Student: The target is a Nudix hydrolase domain-containing protein from the Bacteroidota/Chlorobiota group.

Target sequence: MQNMDLHSCKLIADVTVSKSDKVLLVKYTDNNKYDLQKGWFLPNDLLEFGEHPEDAVIRILKNQLGIENVKLTLGDVESFTSNDKSWHIVFHYKTNLSEDTDVVPEKEISETGWFELDSLPDAKEVAHHGWALFTIKTLLK

Starting minibinder sequence: RPPRPFTEDELRKVAKALARHFGLPVEEAMAVGREVGATERDSYSPLLAHIVALEARAEEKARRQ

Structure prediction before any mutation:
Amino acid sequence: MQNMDLHSCKLIADVTVSKSDKVLLVKYTDNNKYDLQKGWFLPNDLLEFGEHPEDAVIRILKNQLGIENVKLTLGDVESFTSNDKSWHIVFHYKTNLSEDTDVVPEKEISETGWFELDSLPDAKEVAHHGWALFTIKTLLK
Amino acid sequence: RPPRPFTEDELRKVAKALARHFGLPVEEAMAVGREVGATERDSYSPLLAHIVALEARAEEKARRQ
């Protein structure tokens, strides 16, 4: 039985990708990694050991979506303790793609969607009770 | 590959989140983060070094109470 300690922290990065006033959301093919959550997510992953959160976002964009060579801005850092007592730190990045940049979903991604800020999906369709919607509104206000 | 230091603006966002978790003043978390970022010994992962340093500060303050 593993004890919780103060060094046990889930470090996560996500990224709000904009293009032509729309934001990108994704669905993942494997829900085990995401607490069996279903629906729309911001592209995200855990940080690897010692990885800078911006490098994690570079890796996320390349490996999940085939996107490279973008300018990233750290928009917010969130910290919370979940119901299972695990501590989370989430680095919320943002980037804006040129009109000519295409997204190439890789194996991990089952679906992509581009949504206008005034027509985002209902919270029930977004993982973690609409968490991404709050993040989008915070970063793109 | 050594991670790059956070800018002051980035560090404030990080320090605010860490300070909230550990129950420490934001300006103390900032000061620790600047010190850790300046130290070459921890160039592998300044973020982890910042977290560990603040945890130690929080544990020390808890013992005094």

Tutor: All the structures and binding outcomes we discuss are computed predictions, not measurements.

Student: The first mutant puts L47F and E55D into the binder. Is predicted binding up, down or flat?

Tutor: Down. Both edits lie in helix 3. Binder L47 rests against target F91, and the larger phenylalanine also reaches target L11 and I89. The shorter D55 loses the hydrogen bond that E55 makes to target H7, while binder S45 and L48 come away from target G50 and F49. Those losses may outweigh the added hydrophobic contact. The starting design remains the parent sequence, on which mutants are built until one does better.

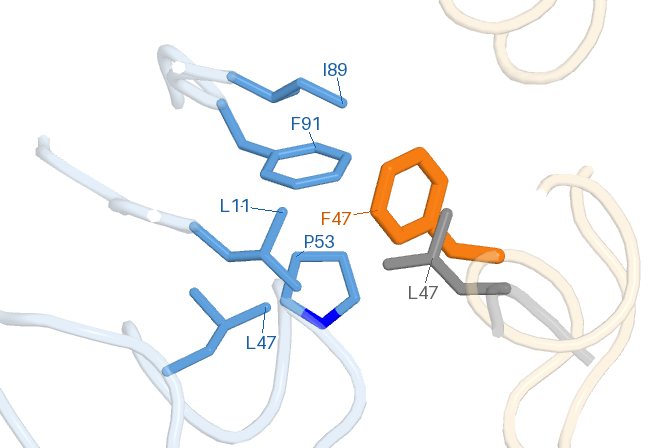
Binder edit L47F, with the old side chain gray, the new one orange, and target residues including L11, I89 and F91 blue. In every panel, a dashed line is a polar contact in that particular model; the description keeps to bonds found in a majority of the models.

Student: Can you tell me whether R1Y with R4N improves or worsens predicted binding?

Tutor: Neither; it looks neutral. In the binder's opening loop, R4 forms salt bridges with target E54 and D55. Asparagine gives these up and makes a backbone hydrogen bond to target H52, which may compensate. Position 1 goes from grazing target D55 to having no lasting contact.

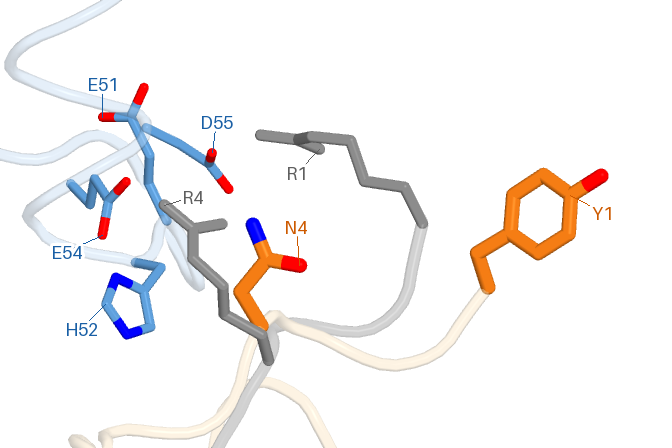
Binder edits R4N and R1Y, with target E51, H52, E54 and D55.

Student: Is modelled binding enhanced in the R20K and E59D mutant?

Tutor: No, essentially unaltered. In helix 1, K20 gains a hydrogen bond to the backbone of target S79, where R20 has no stable partner, but this brings no evident benefit. Position 59, in helix 3, makes no consistent contact with either side chain.

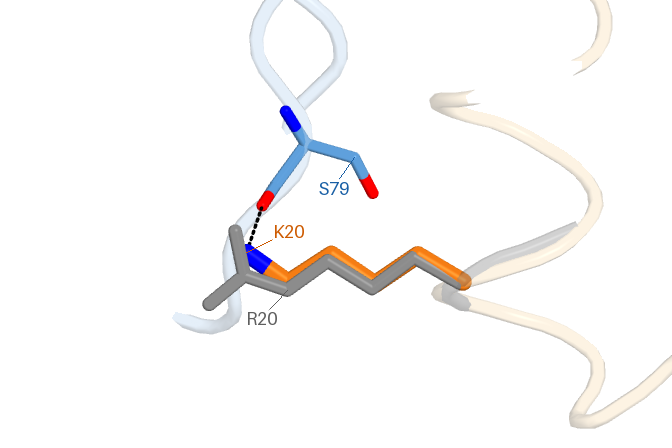
Binder edit R20K, with target S79.

Student: Up, down or flat: predicted binding after E10D and H21Q?

Tutor: Down. Both sit in helix 1. D10 keeps the contact with target L74 and no longer holds a negative charge close to target E54. H21 lies against target W87 and hydrogen-bonds to it, whereas Q21 meets target M4, S79 and F80 and bonds to T81. Binder L18 also leaves the tryptophan, so reduced coverage of that large ring is a plausible cost, though the edits aren't separated.

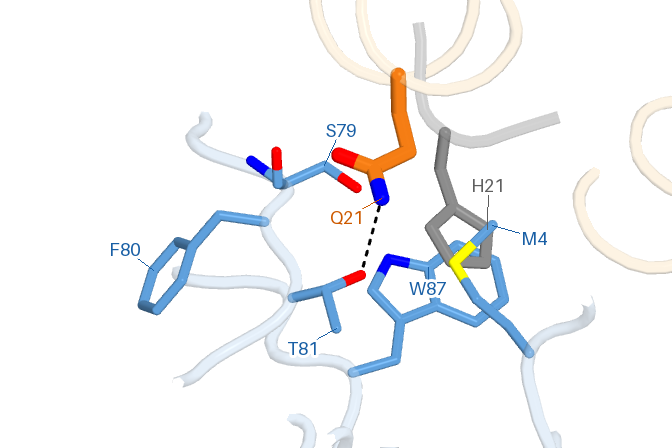
Binder edit H21Q, with target M4, S79, F80, T81 and W87.

Student: Is E10Q with K13R expected to improve or worsen binding?

Tutor: To worsen it, greatly. In the parent sequence, E10 touches target L74, and K13, a turn along helix 1, lies across target L74, G75 and V77. The mutant cannot be placed reliably on the target, so there are no new contacts to explain why such conservative edits cost so much.

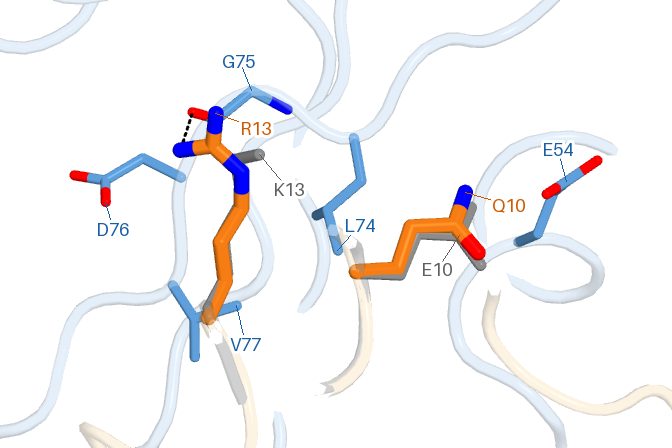
Binder edits K13R and E10Q, with target E54, L74, G75, D76 and V77.

Student: Is predicted binding enhanced by R1H with H21R?

Tutor: Yes, enhanced. R21 stays against target W87 and trades histidine's hydrogen bond to that residue for one to the backbone of target S8. Arginine's length may let it do both jobs. Binder R20 joins in at target W87 as binder L18 and F22 withdraw, binder A17 gains a backbone hydrogen bond to target S79, and binder K13 reaches target D76. Position 1 only brushes target D55 either way, so H21R seems the likelier contributor, though it isn't isolated. Both edits carry forward into the parent sequence.

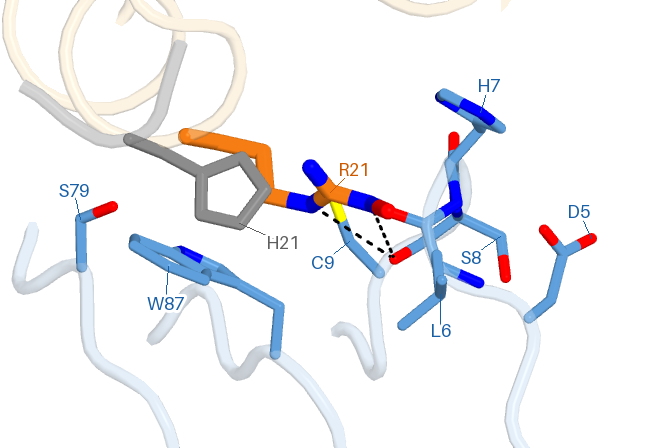
Binder edit H21R, with target residues including S8, C9, S79 and W87.

Student: After L47D and E59K, is computed binding up, down or flat?

Tutor: Far down. D47 occupies the leucine's place beside target P53 and F91, putting a charge against nonpolar rings, where shedding water is probably costly. K59 picks up a contact with target N3, but the binder shifts and its K13 loses target D76 and V77.

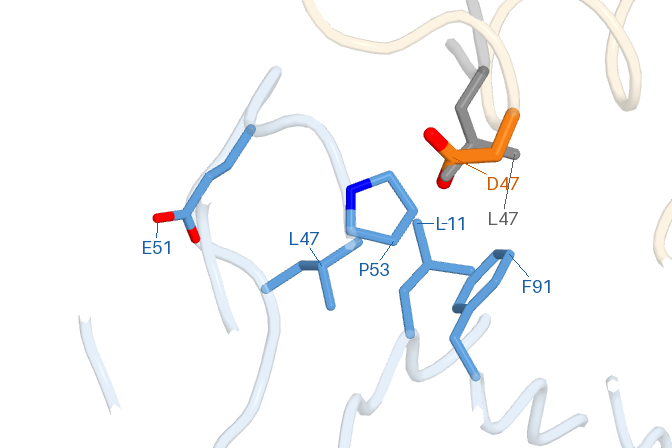
Binder edit L47D, with target residues including L11, P53 and F91.

Student: Can you tell me whether H1R with L48I improves or worsens modelled binding?

Tutor: It worsens it sharply. The restored R1 turns a glancing contact with target D55 into a salt bridge. In helix 3, however, L48 leans on target F49, and I48 loses that contact. Isoleucine branches closer to the backbone and may suit this helical site less well. The contacts of binder A17 with target S79 and binder R20 with target W87 also disappear.

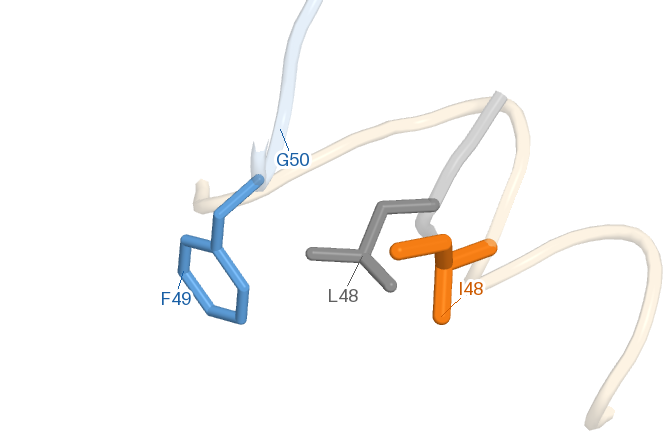
Binder edit L48I, with target F49 and G50.

Student: Is binding predicted to be enhanced by F6L with L18E?

Tutor: No, greatly diminished. In the parent sequence, loop residue F6 covers target H52 and P53, while L18 in helix 1 just reaches target I89. The mutant has no trustworthy bound arrangement. Losing an aromatic ring could hurt, as could adding charge near a hydrophobic residue, but both are inferences from the old contacts.

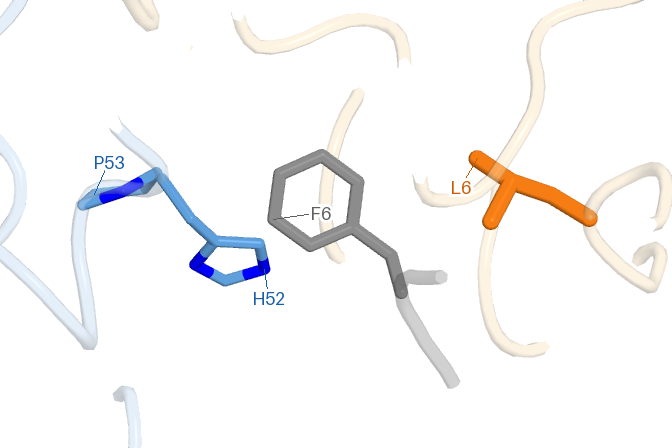
Binder edit F6L, laid onto the parent sequence's pose, with target H52 and P53.

Student: Up, down or flat: expected binding after E10D and A17I?

Tutor: Down, by a lot. D10 again keeps target L74. In helix 1, little A17 sits against target V77 with its backbone bonded to target S79. Isoleucine touches target V77, E78 and S79 but lacks that bond, and the binder moves, taking its R20 off target W87. The added bulk may prevent a close fit against this strand.

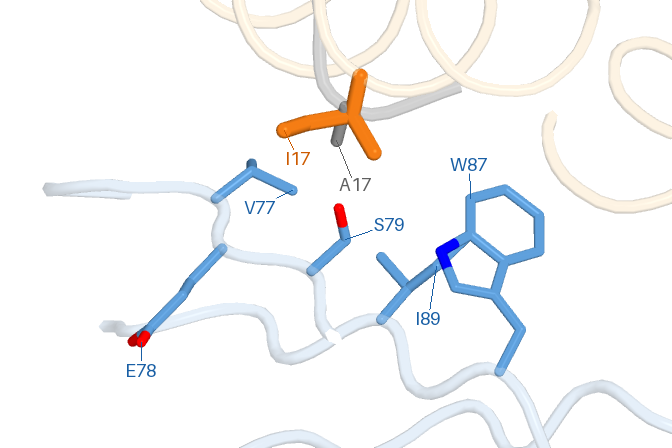
Binder edit A17I, with target V77, E78, S79, W87 and I89.

Student: Does R20W with I51Y improve or worsen predicted binding?

Tutor: It worsens it severely. In the parent sequence, R20 lies along target S79 and W87, and I51 in helix 3 meets target L11. Two large aromatic groups might crowd these sites, but the mutant's placement is too uncertain to show that or to single out either edit.

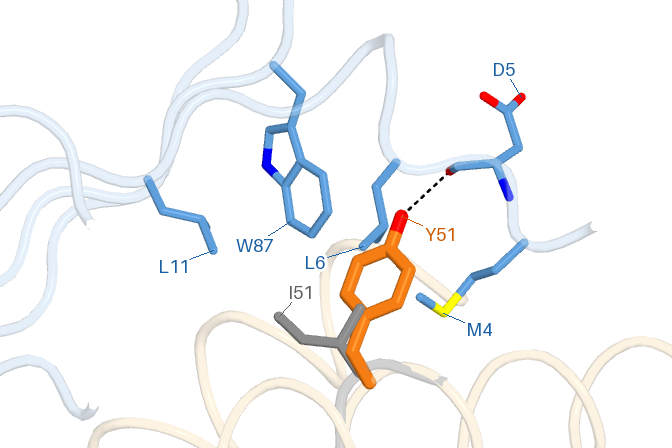
Binder edit I51Y, with target residues including M4, L11 and W87.

Student: Is computed binding enhanced in the R4M and R20F mutant?

Tutor: No, much diminished. Methionine cannot keep R4's salt bridge to target E54, and phenylalanine replaces a flexible, charged side chain beside target S79 and W87. No dependable complex emerges. Since the earlier R4N mutant loses its salt bridges without evident harm, that loss alone is a doubtful explanation.

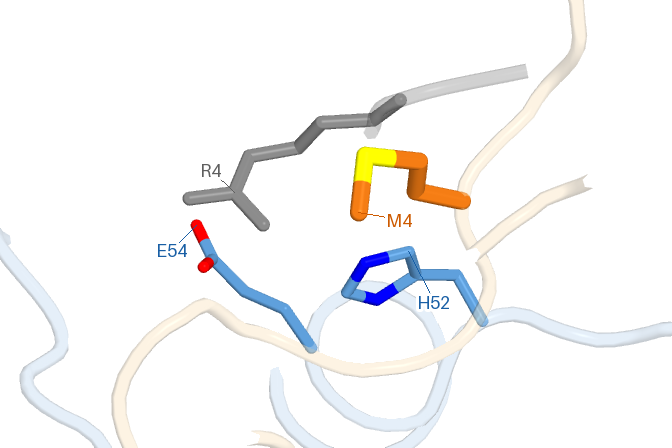
Binder edit R4M, laid onto the parent sequence's pose, with target H52 and E54.

Student: With E10L and L48I, is predicted binding up, down or flat?

Tutor: Down. L10 removes the negative charge near target E54, keeps target L74 and adds target H52, P53 and F91. Position 48 still touches target F49. But the binder shifts, its F6 losing target P53 and its A17 losing target V77. The new contacts may come at the expense of better ones, or I48 may carry its own cost.

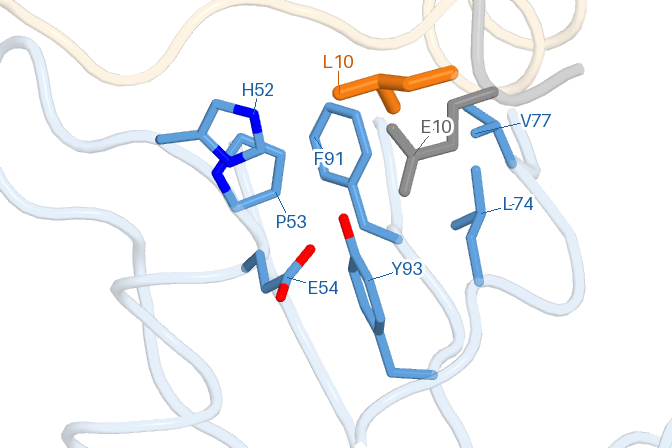
Binder edit E10L, with target residues including H52, P53, E54, L74 and F91.

Student: Can you tell me whether P5K with E55Q improves or worsens expected binding?

Tutor: Neither; it looks neutral. In the opening loop, K5 skims target H52, where proline has no regular contact. Q55 exchanges a faint touch on target S8 for contact with target M4 and a hydrogen bond to its backbone. The binder repositions, its L18 and F22 regaining target W87 while its K13 loses target D76 and V77, so gains and losses may cancel.

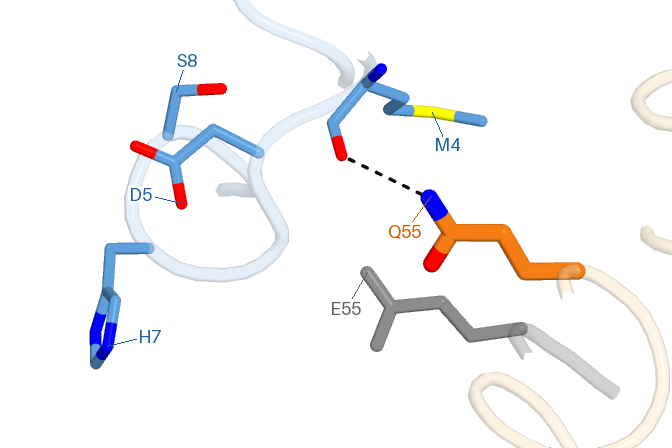
Binder edit E55Q, with target M4, D5, H7 and S8.

Student: Is modelled binding enhanced by K13Q with E59Q?

Tutor: No, strongly diminished. K13 spans the target strand from L74 to V77. Q13 touches both ends and hydrogen-bonds to the backbone of target L74 and D76, yet the binder shifts, losing contacts at target S79, W87 and P53. Position 59 remains without a steady partner. Lysine's particular shape may help seat the binder, which would also fit the poor showing of the K13R mutant.

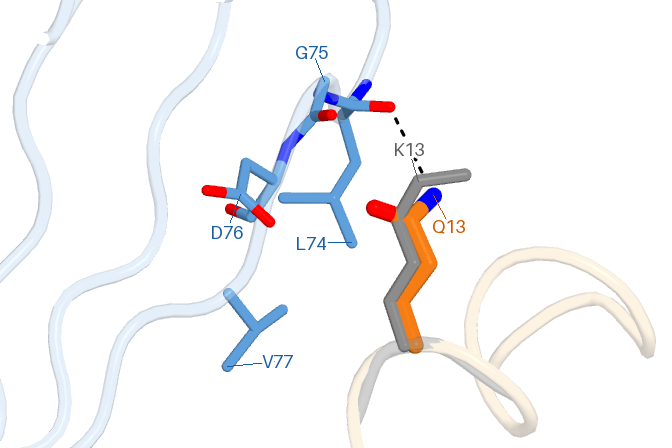
Binder edit K13Q, with target L74, G75, D76 and V77.

Student: Up, down or flat: predicted binding after A17Q and E59R?

Tutor: Down. Q17 makes more hydrogen bonds than alanine, engaging target V77 and S79, and also touches target E78. R59, like E59, finds no lasting partner. Meanwhile binder R20, L47 and I51 lose target W87, P53 and L11, respectively. As with isoleucine, a larger residue at 17 seems to gain locally while disturbing the wider fit.

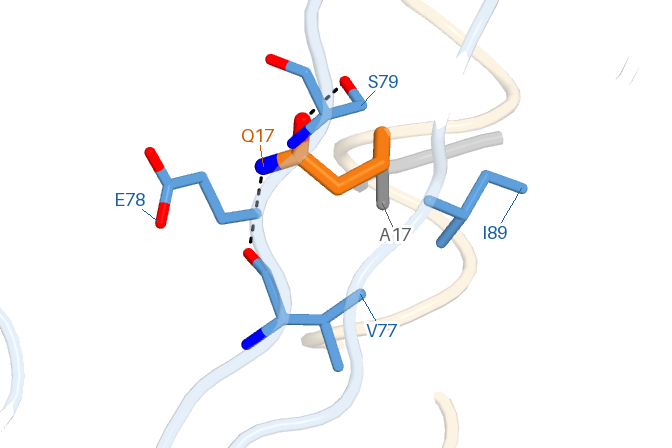
Binder edit A17Q, with target V77, E78, S79 and I89.

Student: Is P5K with R41S predicted to improve or worsen binding?

Tutor: To improve it. Both edits are in loops, and their own contacts don't explain the gain: K5 adds only a light touch on target H52, and neither R41 nor S41 holds onto the target. Elsewhere, binder Y44 gains target F49, binder R4 gains target D55 but loses its backbone bond to target H52, and binder K13 leaves target D76. The effect may be indirect. Both edits join the parent sequence.

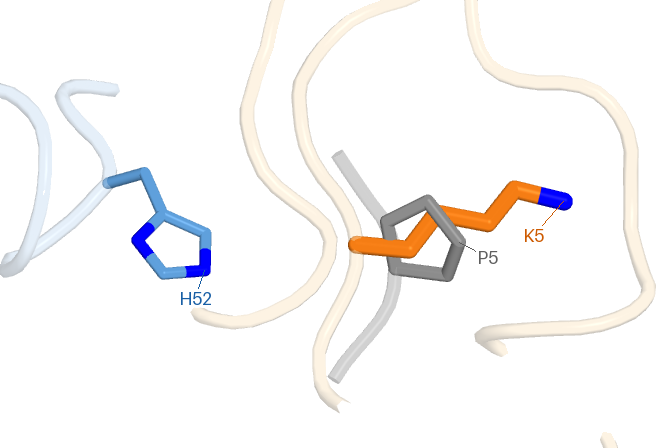
Binder edit P5K, with target H52.

Student: On this parent sequence, is computed binding enhanced by H1R with L48I?

Tutor: No, diminished. Position 1 has no stable contact before or after, position 48 meets target F49 either way, and binder L18 gains target W87. The contacts offer no clear cause, although every mutant containing I48 falls behind.

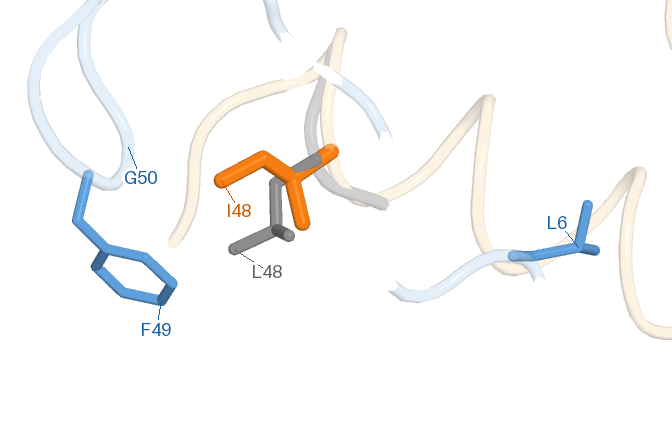
Binder edit L48I, with target L6, F49 and G50.

Student: Which design comes out best overall?

Tutor: The one carrying R1H, P5K, H21R and R41S. Its predicted binding is far better than the starting design's, and its interface is modelled with confidence.

Final sequence: HPPRKFTEDELRKVAKALARRFGLPVEEAMAVGREVGATESDSYSPLLAHIVALEARAEEKARRQ

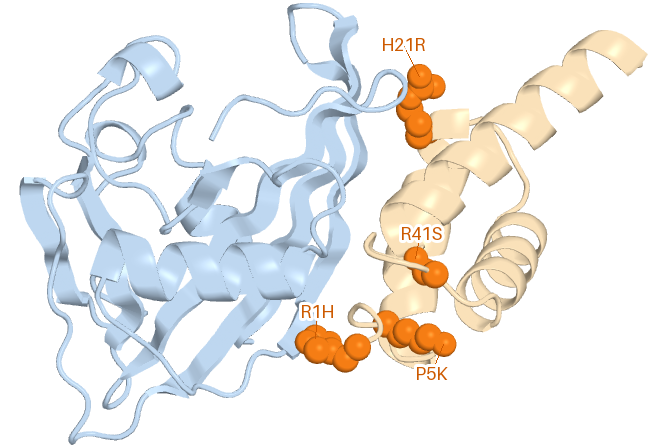
The final complex, with the target pale blue, the binder pale orange, and side chains that differ from the start as orange spheres.

Student: So what does this target want from a binder?

Tutor: Because the edits come in pairs, individual preferences are inferences. In helix 1, the predictions favor lysine at 13 along target L74, G75 and V77, a small alanine at 17 against target V77 and S79, and arginine at 21. In the final design, that arginine touches target C9 and shares target W87 with binder R20.

In helix 3, they favor aliphatic side chains: leucine at 47 on target F91, leucine at 48 on target F49 and isoleucine at 51 on target L11. The binder's loops supply aromatic rings, with F6 on target H52 and P53 and Y44 on target F49 and G50. Binder R4 pairs with target E54 and D55, and binder E55 bonds to target H7, though mutants with N4 or Q55 hold level.

The predictions argue against acidic residues at binder positions 18 and 47, extra bulk at 17, aromatics at 20 and 51, and isoleucine at 48. They also favor keeping binder E10 beside target L74, since every mutant replacing it fares worse, despite its like charge near target E54. Across these designs, extra contacts at one position tend not to pay when the rest of the interface loosens.